Engineer: The target is the bacterial ribosomal silencing factor RsfS: MSKTVLKNLDLIAQTIYDKKGFNILALDVRDFSTMTDFYVIAEGNIDRHVKSIAKTIEEVMTLGGDELLHIEGIKAPDWLVMDYGEIIIHLFIPELRERYALEQLWQQAKIVDLHINVKEN

The starting antibody Fv, numbered sequentially along its heavy (HC) and light (LC) chains, is: VH: QVQLVQSGAEVKKPGASVKVSCKASGYNGTSPDINWMRQAPGQGLEWMGWINLNSGETTYADKFQGRVTFTLDTSISTAYMELSRLRSDDTAVYYCARELKLLHWSAFAKWGQGTLVTVSS VL: DVVMTQSPLSLPVTLGQPASISCRSSQSLRVTEYLNALHWYLQKPGQSPQLLIYLADLRAWGVPDRFSGSGSGTDFTLKISRVEAEDVGVYYCMQSLQEPFTFGQGTKLEIK

Folding the sequences together gives this model.
């Protein structure tokens, strides 16, 4: 795994946390999926919050020229998907996180050790 | 498409005040802070503080507290920096910059063109 | 305040040769294991600063891959693998971990 991907995973996770997103999980699915190398799964409180988190991720990733290849759920952001190729991000409201439980589809996938700074301001 | 356009050069006498404008256009991001920096001739960059374009909240670096005031006119998307009781060592190029602000880090991706303020008797 | 110290302050370089600029902070800039709140700006002659590298080692959009950043904690380096004429200017490191945000003194890169 390249250091660049690990840094992008930490950057995405820290961005979600900074915007008050929660239950942040990253999965290494390189052995199990042809769609991507990594999933990031997280929650926002309500659909407007999910959309705000997604917009901030996009602004942060655009700073480095990481182009969003595809996005789903802008109009109904209770479940929003952002495709960056090597990383696919799933953002949910809590009800849909529990209903779909995507992490159960890859129970054998390795959980990526994310380094989130939780220091409050 | 974010653009920051600053007001023109100013020549002032010691003891006077100067007000520099920074008009933001094309911005539709979630990080609404405008930061101000200055650069004396032949010297490095110095951070002066920021103003939030949505709330009008301000922070001033201690060195400038009491002499600098940031204001905004939301109707024309313009931030202002006013520096009072000018001294000759306030001669500098003053820059505004758009902050991408997260809880644990910030970056200035877009800068205005700069405004030269010359203070001389 | 976090003090940022750059070296060298003047850097004459022959075209096509590598260049290296050091930046040291008076305290750690680490946000996470992989993220540091340290950024590099280039101010070309007559221009405002432009973001070059953010979070120590991520290139801003449009920045050529001959630019690279490295380091963590208190010690950081900007490298240019092959200096081109357009790279002339003053390079600044900046910390954004805590206010007041502070810059290094600047490194003036010139073609000799």
């Amino acid at each position: 795994m390249s250091k660049t991907v690990l840094k992008n995973l930490d950057l995405i996770a820290q961005t979600i946390y900074d915007k008050k997103g929660f239950n942040i999980l990253a999965l290494d699915v390189r052995d199990f999926s042809t769609m991507t190398d990594f999933y990031v799964i997280a929650e926002g409180n309500i659909d407007r919050h999910v959309k705000s988190i997604a917009k901030t991720i996009e602004e942060v990733m655009t700073l480095g020229g990481d182009e969003l290849l595809h996005i789903e759920g802008i109009k109904a952001p209770d479940w929003l998907v952002m495709d960056y190729g090597e990383i696919i991000i799933h953002l949910f409201i809590p009800e849909l996180r529990e209903r779909y439980a995507l992490e159960q589809l890859w129970q054998q996938a390795k959980i990526v050790d994310l380094h989130i700074n939780v220091k409050e301001n | 498409q974010v653009q920051l356009v600053q007001s023109g050069a100013e020549v002032k006498k010691p003891g006077a005040s100067v007000k520099v404008s920074c008009k933001a256009s094309g911005y539709n991001g979630t990080s609404p802070d405008i930061n101000w920096m200055r650069q004396a001739p032949g010297q490095g960059l110095e951070w002066m503080g920021w103003i939030n374009l949505n709330s009008g909240e301000t922070t001033y670096a201690d060195k400038f507290q009491g002499r600098v005031t940031f204001t905004l006119d939301t109707s024309i998307s313009t931030a202002y920096m006013e520096l009072s009781r000018l001294r000759s060592d306030d001669t500098a190029v003053y820059y505004c910059a758009r902050e991408l602000k997260l809880l644990h880090w910030s970056a200035f991706a877009k800068w205005g063109q700069g405004t030269l303020v010359t203070v001389s008797s | 305040d976090v003090v940022m110290t750059q070296s060298p302050l003047s850097l004459p370089v022959t075209l096509g040769q590598p260049a290296s600029i050091s930046c040291r902070s008076s305290q750690s800039l680490r946000v996470t294991e992989y993220l540091n709140a340290l950024h590099w700006y280039l101010q070309k002659p007559g221009q405002s600063p432009q973001l070059l590298i953010y979070l120590a080692d991520l290139r801003a959009w449009g920045v050529p891959d001959r630019f690279s950043g490295s380091g963590s904690g208190t010690d950081f380096t900007l490298k240019i693998s092959r200096v081109e004429a357009e790279d002339v200017g003053v390079y600044y490191c900046m910390q954004s971990l805590q206010e007041p945000f502070t810059f290094g003194q600047g490194t003036k890169l010139e073609i000799k």

Analyst: All structures here are modeled, so every binding effect is a prediction rather than a measurement.

Engineer: HC Leu100 in CDR-H3 rests against target Glu59, Val60 and Leu63. Is Leu100Arg worth pursuing?

Analyst: No, it is predicted to bind worse, so the starting design remains the template. No reliable pose emerges, but arginine probably suits this largely nonpolar patch poorly, despite the nearby glutamate.

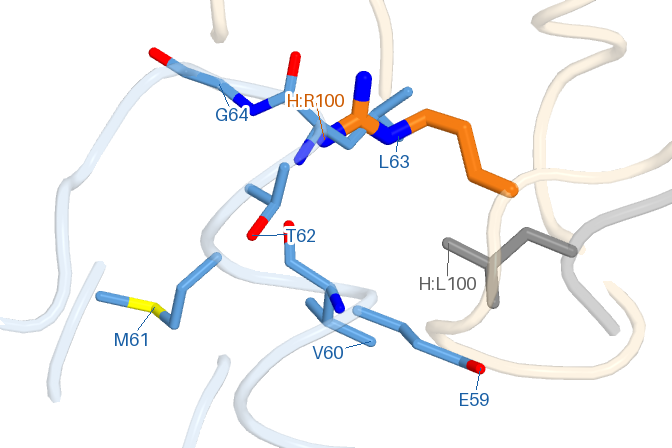
HC Leu100Arg, old side chain gray and new orange, beside target Glu59, Val60 and Leu63 in blue. The close-ups each come from a single predicted structure, whose polar contacts are dashed; only those that persist from model to model count as bonds in the text.

Engineer: LC Glu33 in CDR-L1 lies against target His115. What is the impact of Glu33Ser?

Analyst: Predicted binding strength decreases. The pose is uncertain, though serine may be too short to reach the histidine.

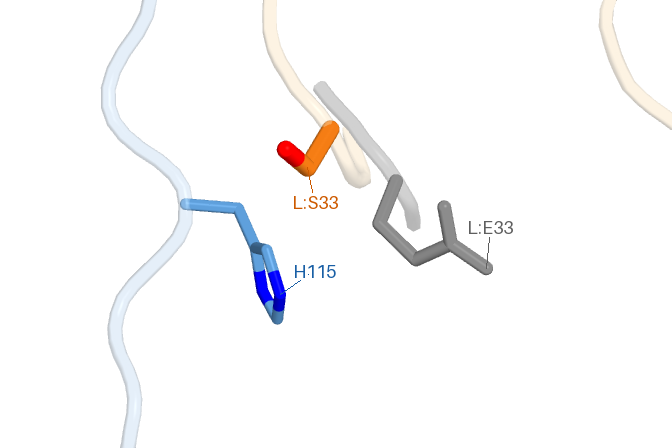
LC Glu33Ser beside target His115.

Engineer: LC Leu35 contacts target Asp10 and Leu11. Any binding penalty from Leu35Phe?

Analyst: None; it's a predicted bonus, and this candidate becomes the template. Phenylalanine keeps both contacts and reaches target Lys7. Covering more of the helix plausibly outweighs the contacts lost at HC Leu103 and His104.

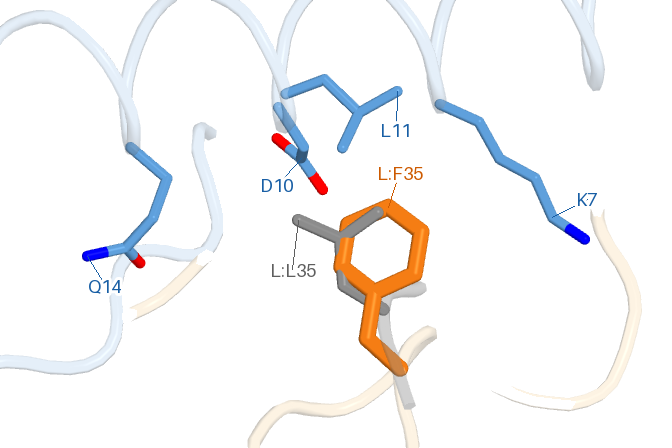
LC Leu35Phe with target Lys7, Asp10 and Leu11.

Engineer: The backbone of HC Leu103 hydrogen-bonds to target Asp18. Give me a call on Leu103Glu: keep, cut, or indifferent?

Analyst: Keep; modeled binding improves. Glutamate sits against target Asp18 and forms a salt bridge with target Lys20. That attraction apparently outweighs bringing two negative charges together.

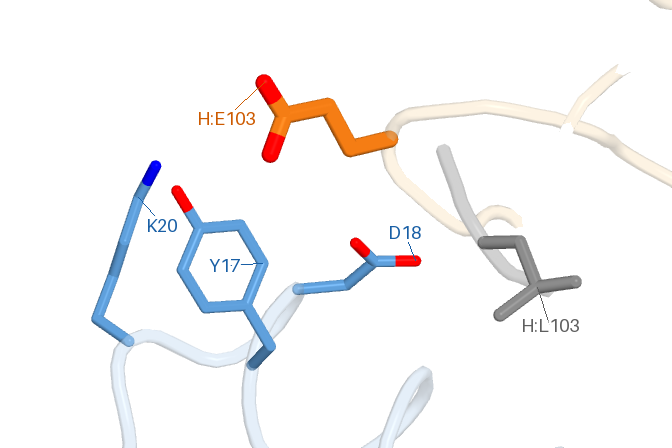
HC Leu103Glu with target Asp18 and Lys20.

Engineer: In the framework, LC Tyr54 covers target Leu63 and Gly64 and hydrogen-bonds to the glycine's backbone. Is Tyr54Asp worse than the template?

Analyst: Yes, it is predicted to be far worse, with no dependable pose. A short, charged aspartate probably replaces neither the ring's nonpolar surface nor its reach.

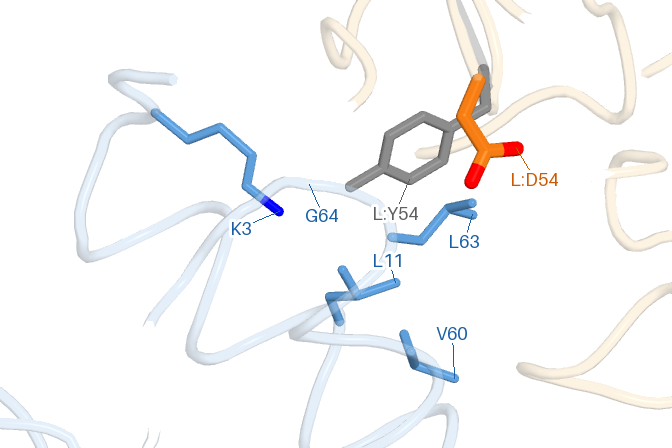
LC Tyr54Asp near target Leu63 and Gly64.

Engineer: HC His104 only grazes target Gln14, Asp18, Asn117 and Lys119. Is His104Pro predicted to be an improvement?

Analyst: No, a large step backward, and its placement is unresolved. Such light contacts hardly explain that. Proline may distort CDR-H3 by restricting the backbone and removing its amide hydrogen.

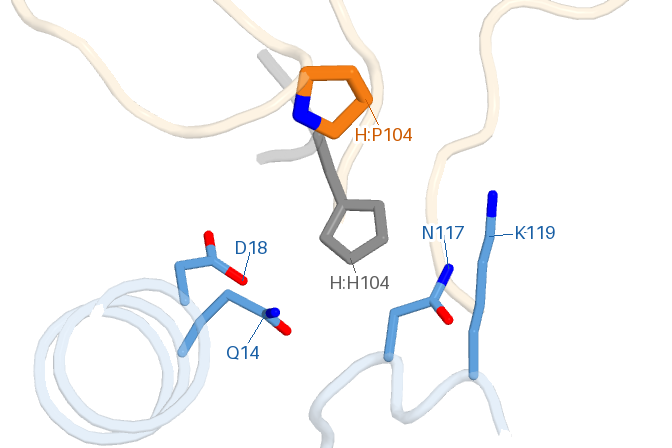
HC His104Pro among target Gln14, Asp18, Asn117 and Lys119.

Engineer: HC Thr30 in CDR-H1 touches target Lys55 and hydrogen-bonds to Glu59. LC Trp61 in CDR-L2 touches target Gly65 and shares a backbone hydrogen bond with Leu63. Is HC Thr30Asn with LC Trp61Asn worth pursuing?

Analyst: Yes, it is expected to bind better, and both carry forward. LC Asn61 preserves the tryptophan's contacts. HC Asn30 still touches target Lys55, hydrogen-bonds to Thr56 and the Ser52 backbone, and holds Glu59 through its own backbone. That polar network may help, but neither substitution is tested alone.

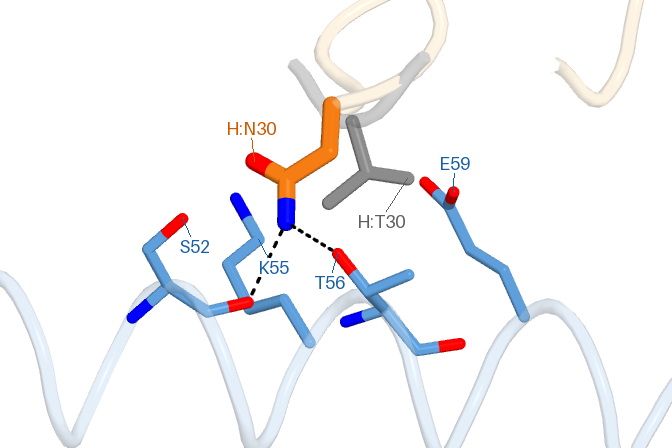
HC Thr30Asn with target Ser52, Lys55, Thr56 and Glu59.

Engineer: HC Pro32 has no steady target contact, HC His104 skims target Gln14, Asp18 and Asn117, and LC Leu58 brushes target Lys7 and Leu11. Identify the combined impact of HC Pro32Arg, HC His104Ala and LC Leu58Asp.

Analyst: Computed binding strength decreases sharply, leaving no trustworthy pose. Altered loop shapes or the new charges could be responsible; the contacts don't settle it.

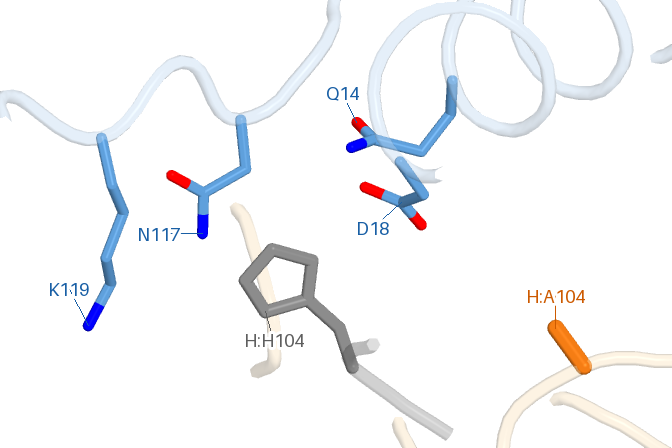
HC His104Ala near target Gln14, Asp18 and Asn117.

Engineer: HC Glu103 lies against target Asp18 and pairs with Lys20. Any penalty from reverting it with Glu103Leu?

Analyst: Yes, a large predicted penalty, with no clear pose. Leucine cannot form the salt bridge, which likely matters, though that doesn't explain why earlier templates accommodate it.

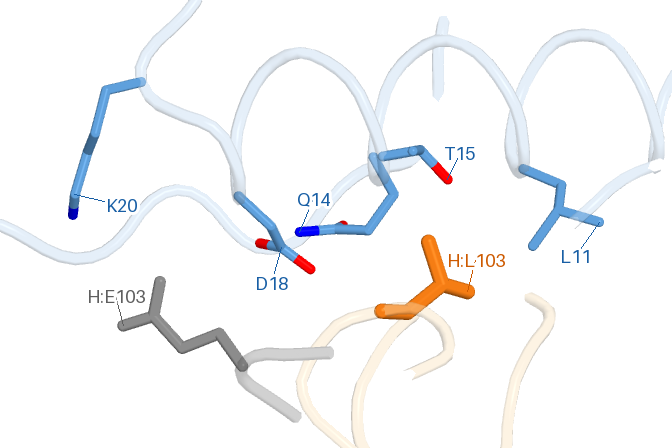
HC Glu103Leu near target Asp18 and Lys20.

Engineer: HC Leu102 lightly touches target Thr15, Asp18, Thr56 and Val60, HC Glu103 pairs with target Lys20, and LC Phe35 covers target Asp10 and Leu11. Keep, cut, or indifferent on HC Leu102Tyr, HC Glu103Ser and LC Phe35Tyr together?

Analyst: Cut; modeled binding worsens greatly, and the pose is unreliable. Serine gives up the charge and the tyrosines may crowd the interface, but their effects can't be separated.

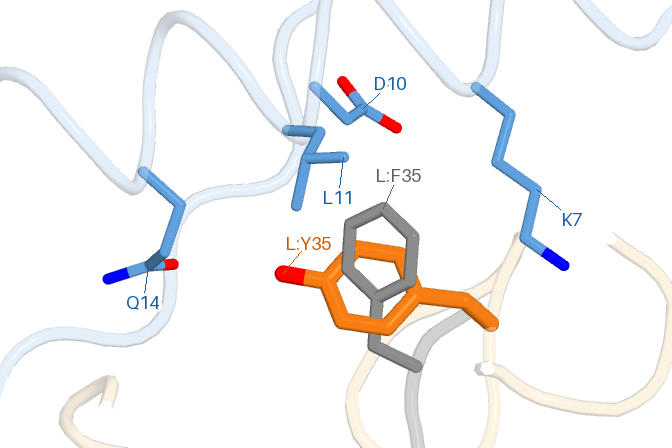
LC Phe35Tyr with target Lys7, Asp10 and Leu11.

Engineer: LC Val31 hydrogen-bonds through its backbone to target Asn117. Is Val31Ile worse at binding than the template?

Analyst: No, it is predicted to be better and becomes the template. The backbone bond persists, while HC Asn30 gains contacts with target Ser52 and HC His104 hydrogen-bonds to target Asp18. The local contacts don't explain the gain; the larger side chain may subtly reseat the binder.

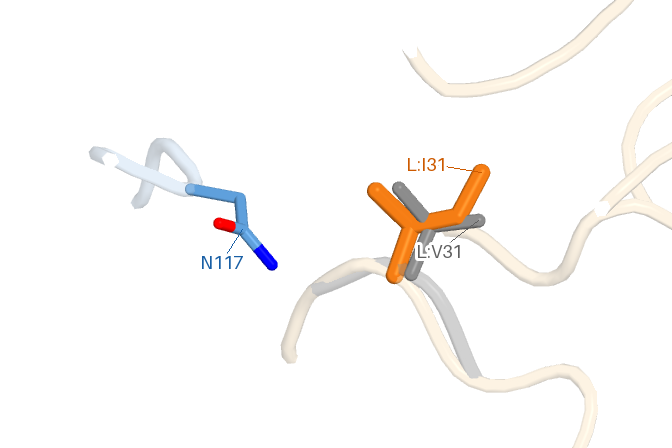
LC Val31Ile beside target Asn117.

Engineer: LC Tyr34 rests on target Lys7 and Asp10, and LC Tyr54 on target Leu63 and Gly64. Is Tyr34Pro with Tyr54Asp a predicted improvement?

Analyst: No, a long step backward, without a credible pose. LC Tyr54Asp already fares badly alone, so the proline's share is unknown.

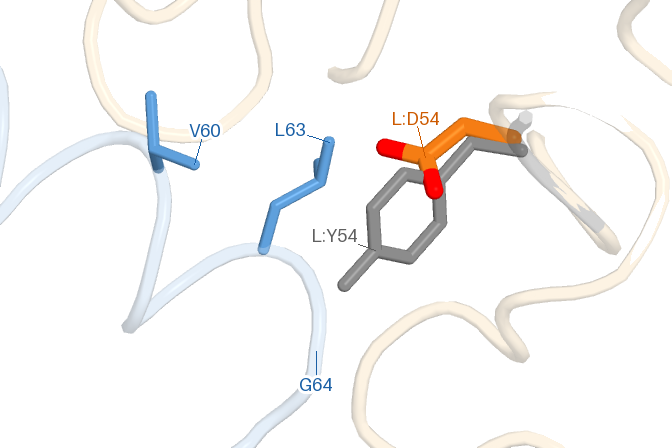
LC Tyr54Asp with target Val60, Leu63 and Gly64.

Engineer: HC Gly29 just brushes target Glu59. Is Gly29Ser worth pursuing?

Analyst: Not for binding; the prediction is about unchanged, and the template stays. Serine adds a hydrogen bond to that glutamate, perhaps merely replacing bonds to water.

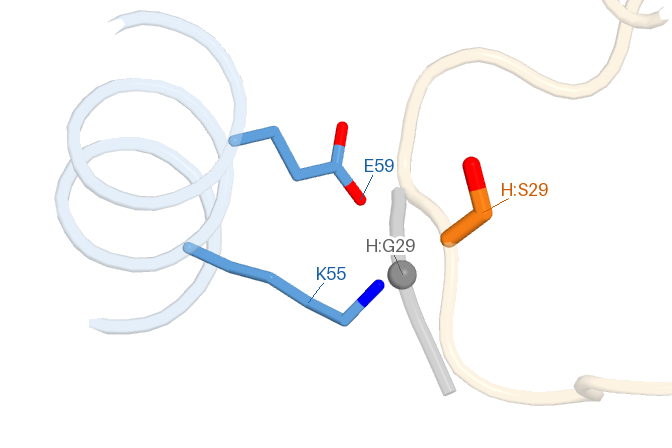
HC Gly29Ser near target Lys55 and Glu59.

Engineer: The HC Asn28 backbone bonds to target Lys55, HC Asn30 engages target Ser52, Lys55, Thr56 and Glu59, and HC Glu103 pairs with target Lys20. What is the joint impact of Asn28Thr, Asn30Thr and Glu103Pro?

Analyst: Predicted binding strength falls steeply. HC Thr28 keeps the backbone bond, but HC Thr30 loses target Ser52, and HC Pro103 touches target Asp18 with no salt bridge. The missing charge is a plausible contributor, though it isn't isolated here.

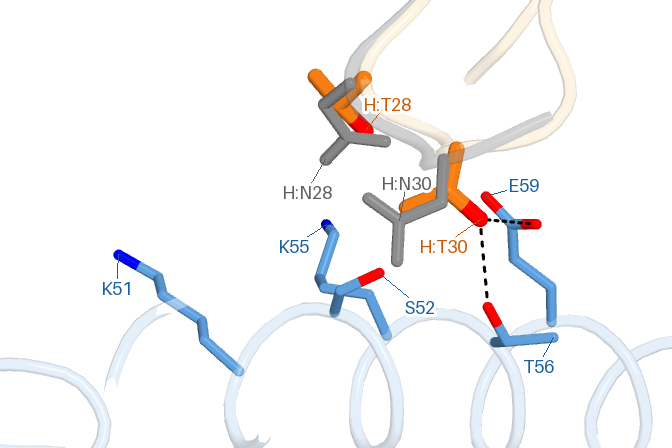
HC Asn28Thr and Asn30Thr with target Ser52, Lys55, Thr56 and Glu59.

Engineer: HC Leu102 now nestles against target Thr15 and Val60. Any penalty from Leu102Val?

Analyst: Yes, a predicted penalty. Valine only grazes target Asp18 and Val60, and hydrogen bonds from HC Asn30 to target Ser52 and HC His104 to target Asp18 are lost. It is probably too short to fill the space between the helices.

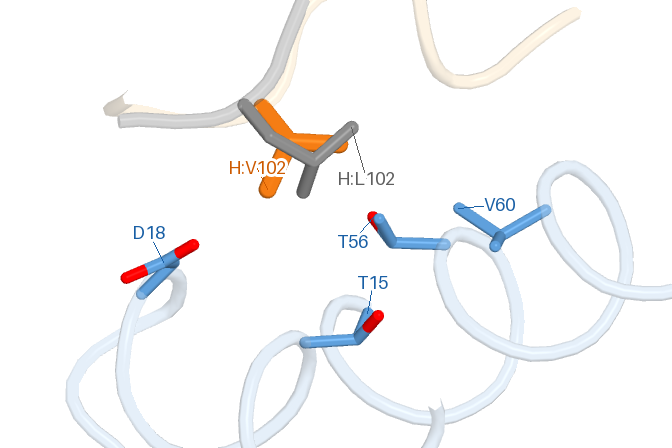
HC Leu102Val among target Thr15, Asp18, Thr56 and Val60.

Engineer: HC Gly29 skims target Glu59, and HC Ala109 skims target Leu63. HC His104 hydrogen-bonds to target Asp18 and touches Asn117 and Lys119. What's your call on Gly29Ser, His104Ser and Ala109Tyr together?

Analyst: Keep all three; computed binding improves. HC Ser104 bonds to target Asp18 through both backbone and side chain, and HC Tyr109 settles against target Leu63. Either could offset the loss of a salt bridge between HC Arg98 and target Glu59. HC Ser29 makes no lasting contact and is neutral alone, so it seems a less likely contributor.

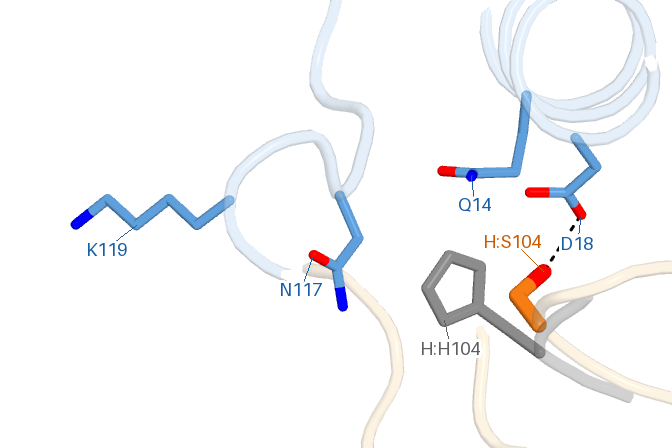
HC His104Ser with target Gln14, Asp18, Asn117 and Lys119.

Engineer: HC Asn30 bonds to target Ser52 and Thr56 and touches Lys55, while HC Glu103 pairs with target Lys20. Is Asn30Lys with Glu103Tyr worse than the template?

Analyst: Yes, it is predicted to be worse. HC Lys30 scarcely reaches target Lys55 and Glu59, and HC Tyr103 leans on target Asp18 and Asn121. That packing apparently cannot replace the lost hydrogen bonds and salt bridge.

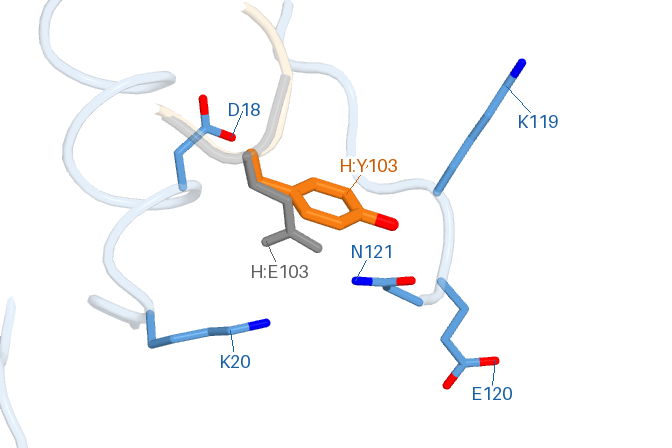
HC Glu103Tyr with target Asp18, Lys20 and Asn121.

Engineer: Which candidate is best overall?

Analyst: The one carrying HC Gly29Ser, Thr30Asn, Leu103Glu, His104Ser and Ala109Tyr with LC Val31Ile, Leu35Phe and Trp61Asn. It has a confidently modeled interface and is predicted to bind far better than the start: VH: QVQLVQSGAEVKKPGASVKVSCKASGYNSNSPDINWMRQAPGQGLEWMGWINLNSGETTYADKFQGRVTFTLDTSISTAYMELSRLRSDDTAVYYCARELKLESWSAFYKWGQGTLVTVSS VL: DVVMTQSPLSLPVTLGQPASISCRSSQSLRITEYFNALHWYLQKPGQSPQLLIYLADLRANGVPDRFSGSGSGTDFTLKISRVEAEDVGVYYCMQSLQEPFTFGQGTKLEIK

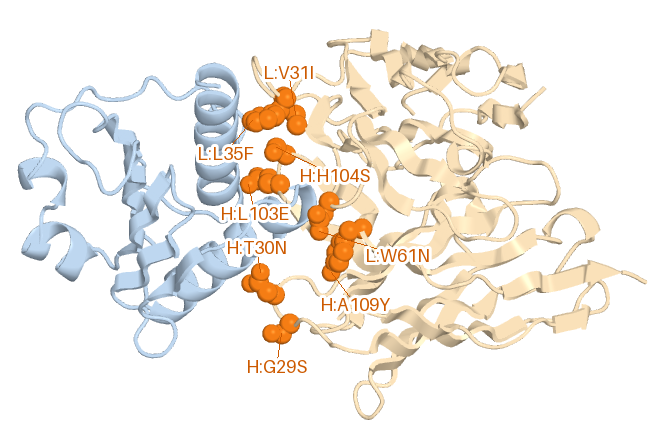
The whole final complex, target pale blue and binder pale orange, with side chains that differ from the start as orange spheres.

Engineer: What does this target want from a binder?

Analyst: The predictions favor sizable nonpolar or aromatic side chains on two helical patches: HC Leu100, HC Tyr109 and LC Tyr54 around target Leu63, and LC Tyr34 and Phe35 along target Lys7, Asp10 and Leu11. They also prefer leucine at HC 102 and isoleucine at LC 31 to the smaller valine.

Around those patches they favor matched polar groups, most clearly HC Glu103 facing target Lys20. HC Ser104 at target Asp18 and HC Asn30 at target Ser52 and Thr56 fit that pattern, although they, like HC Tyr109, are supported only in combinations.

They disfavor arginine at HC 100 or aspartate at LC 54 against the nonpolar patch, proline at HC 104, shortening LC Glu33 to serine, and giving up the negative charge at HC 103.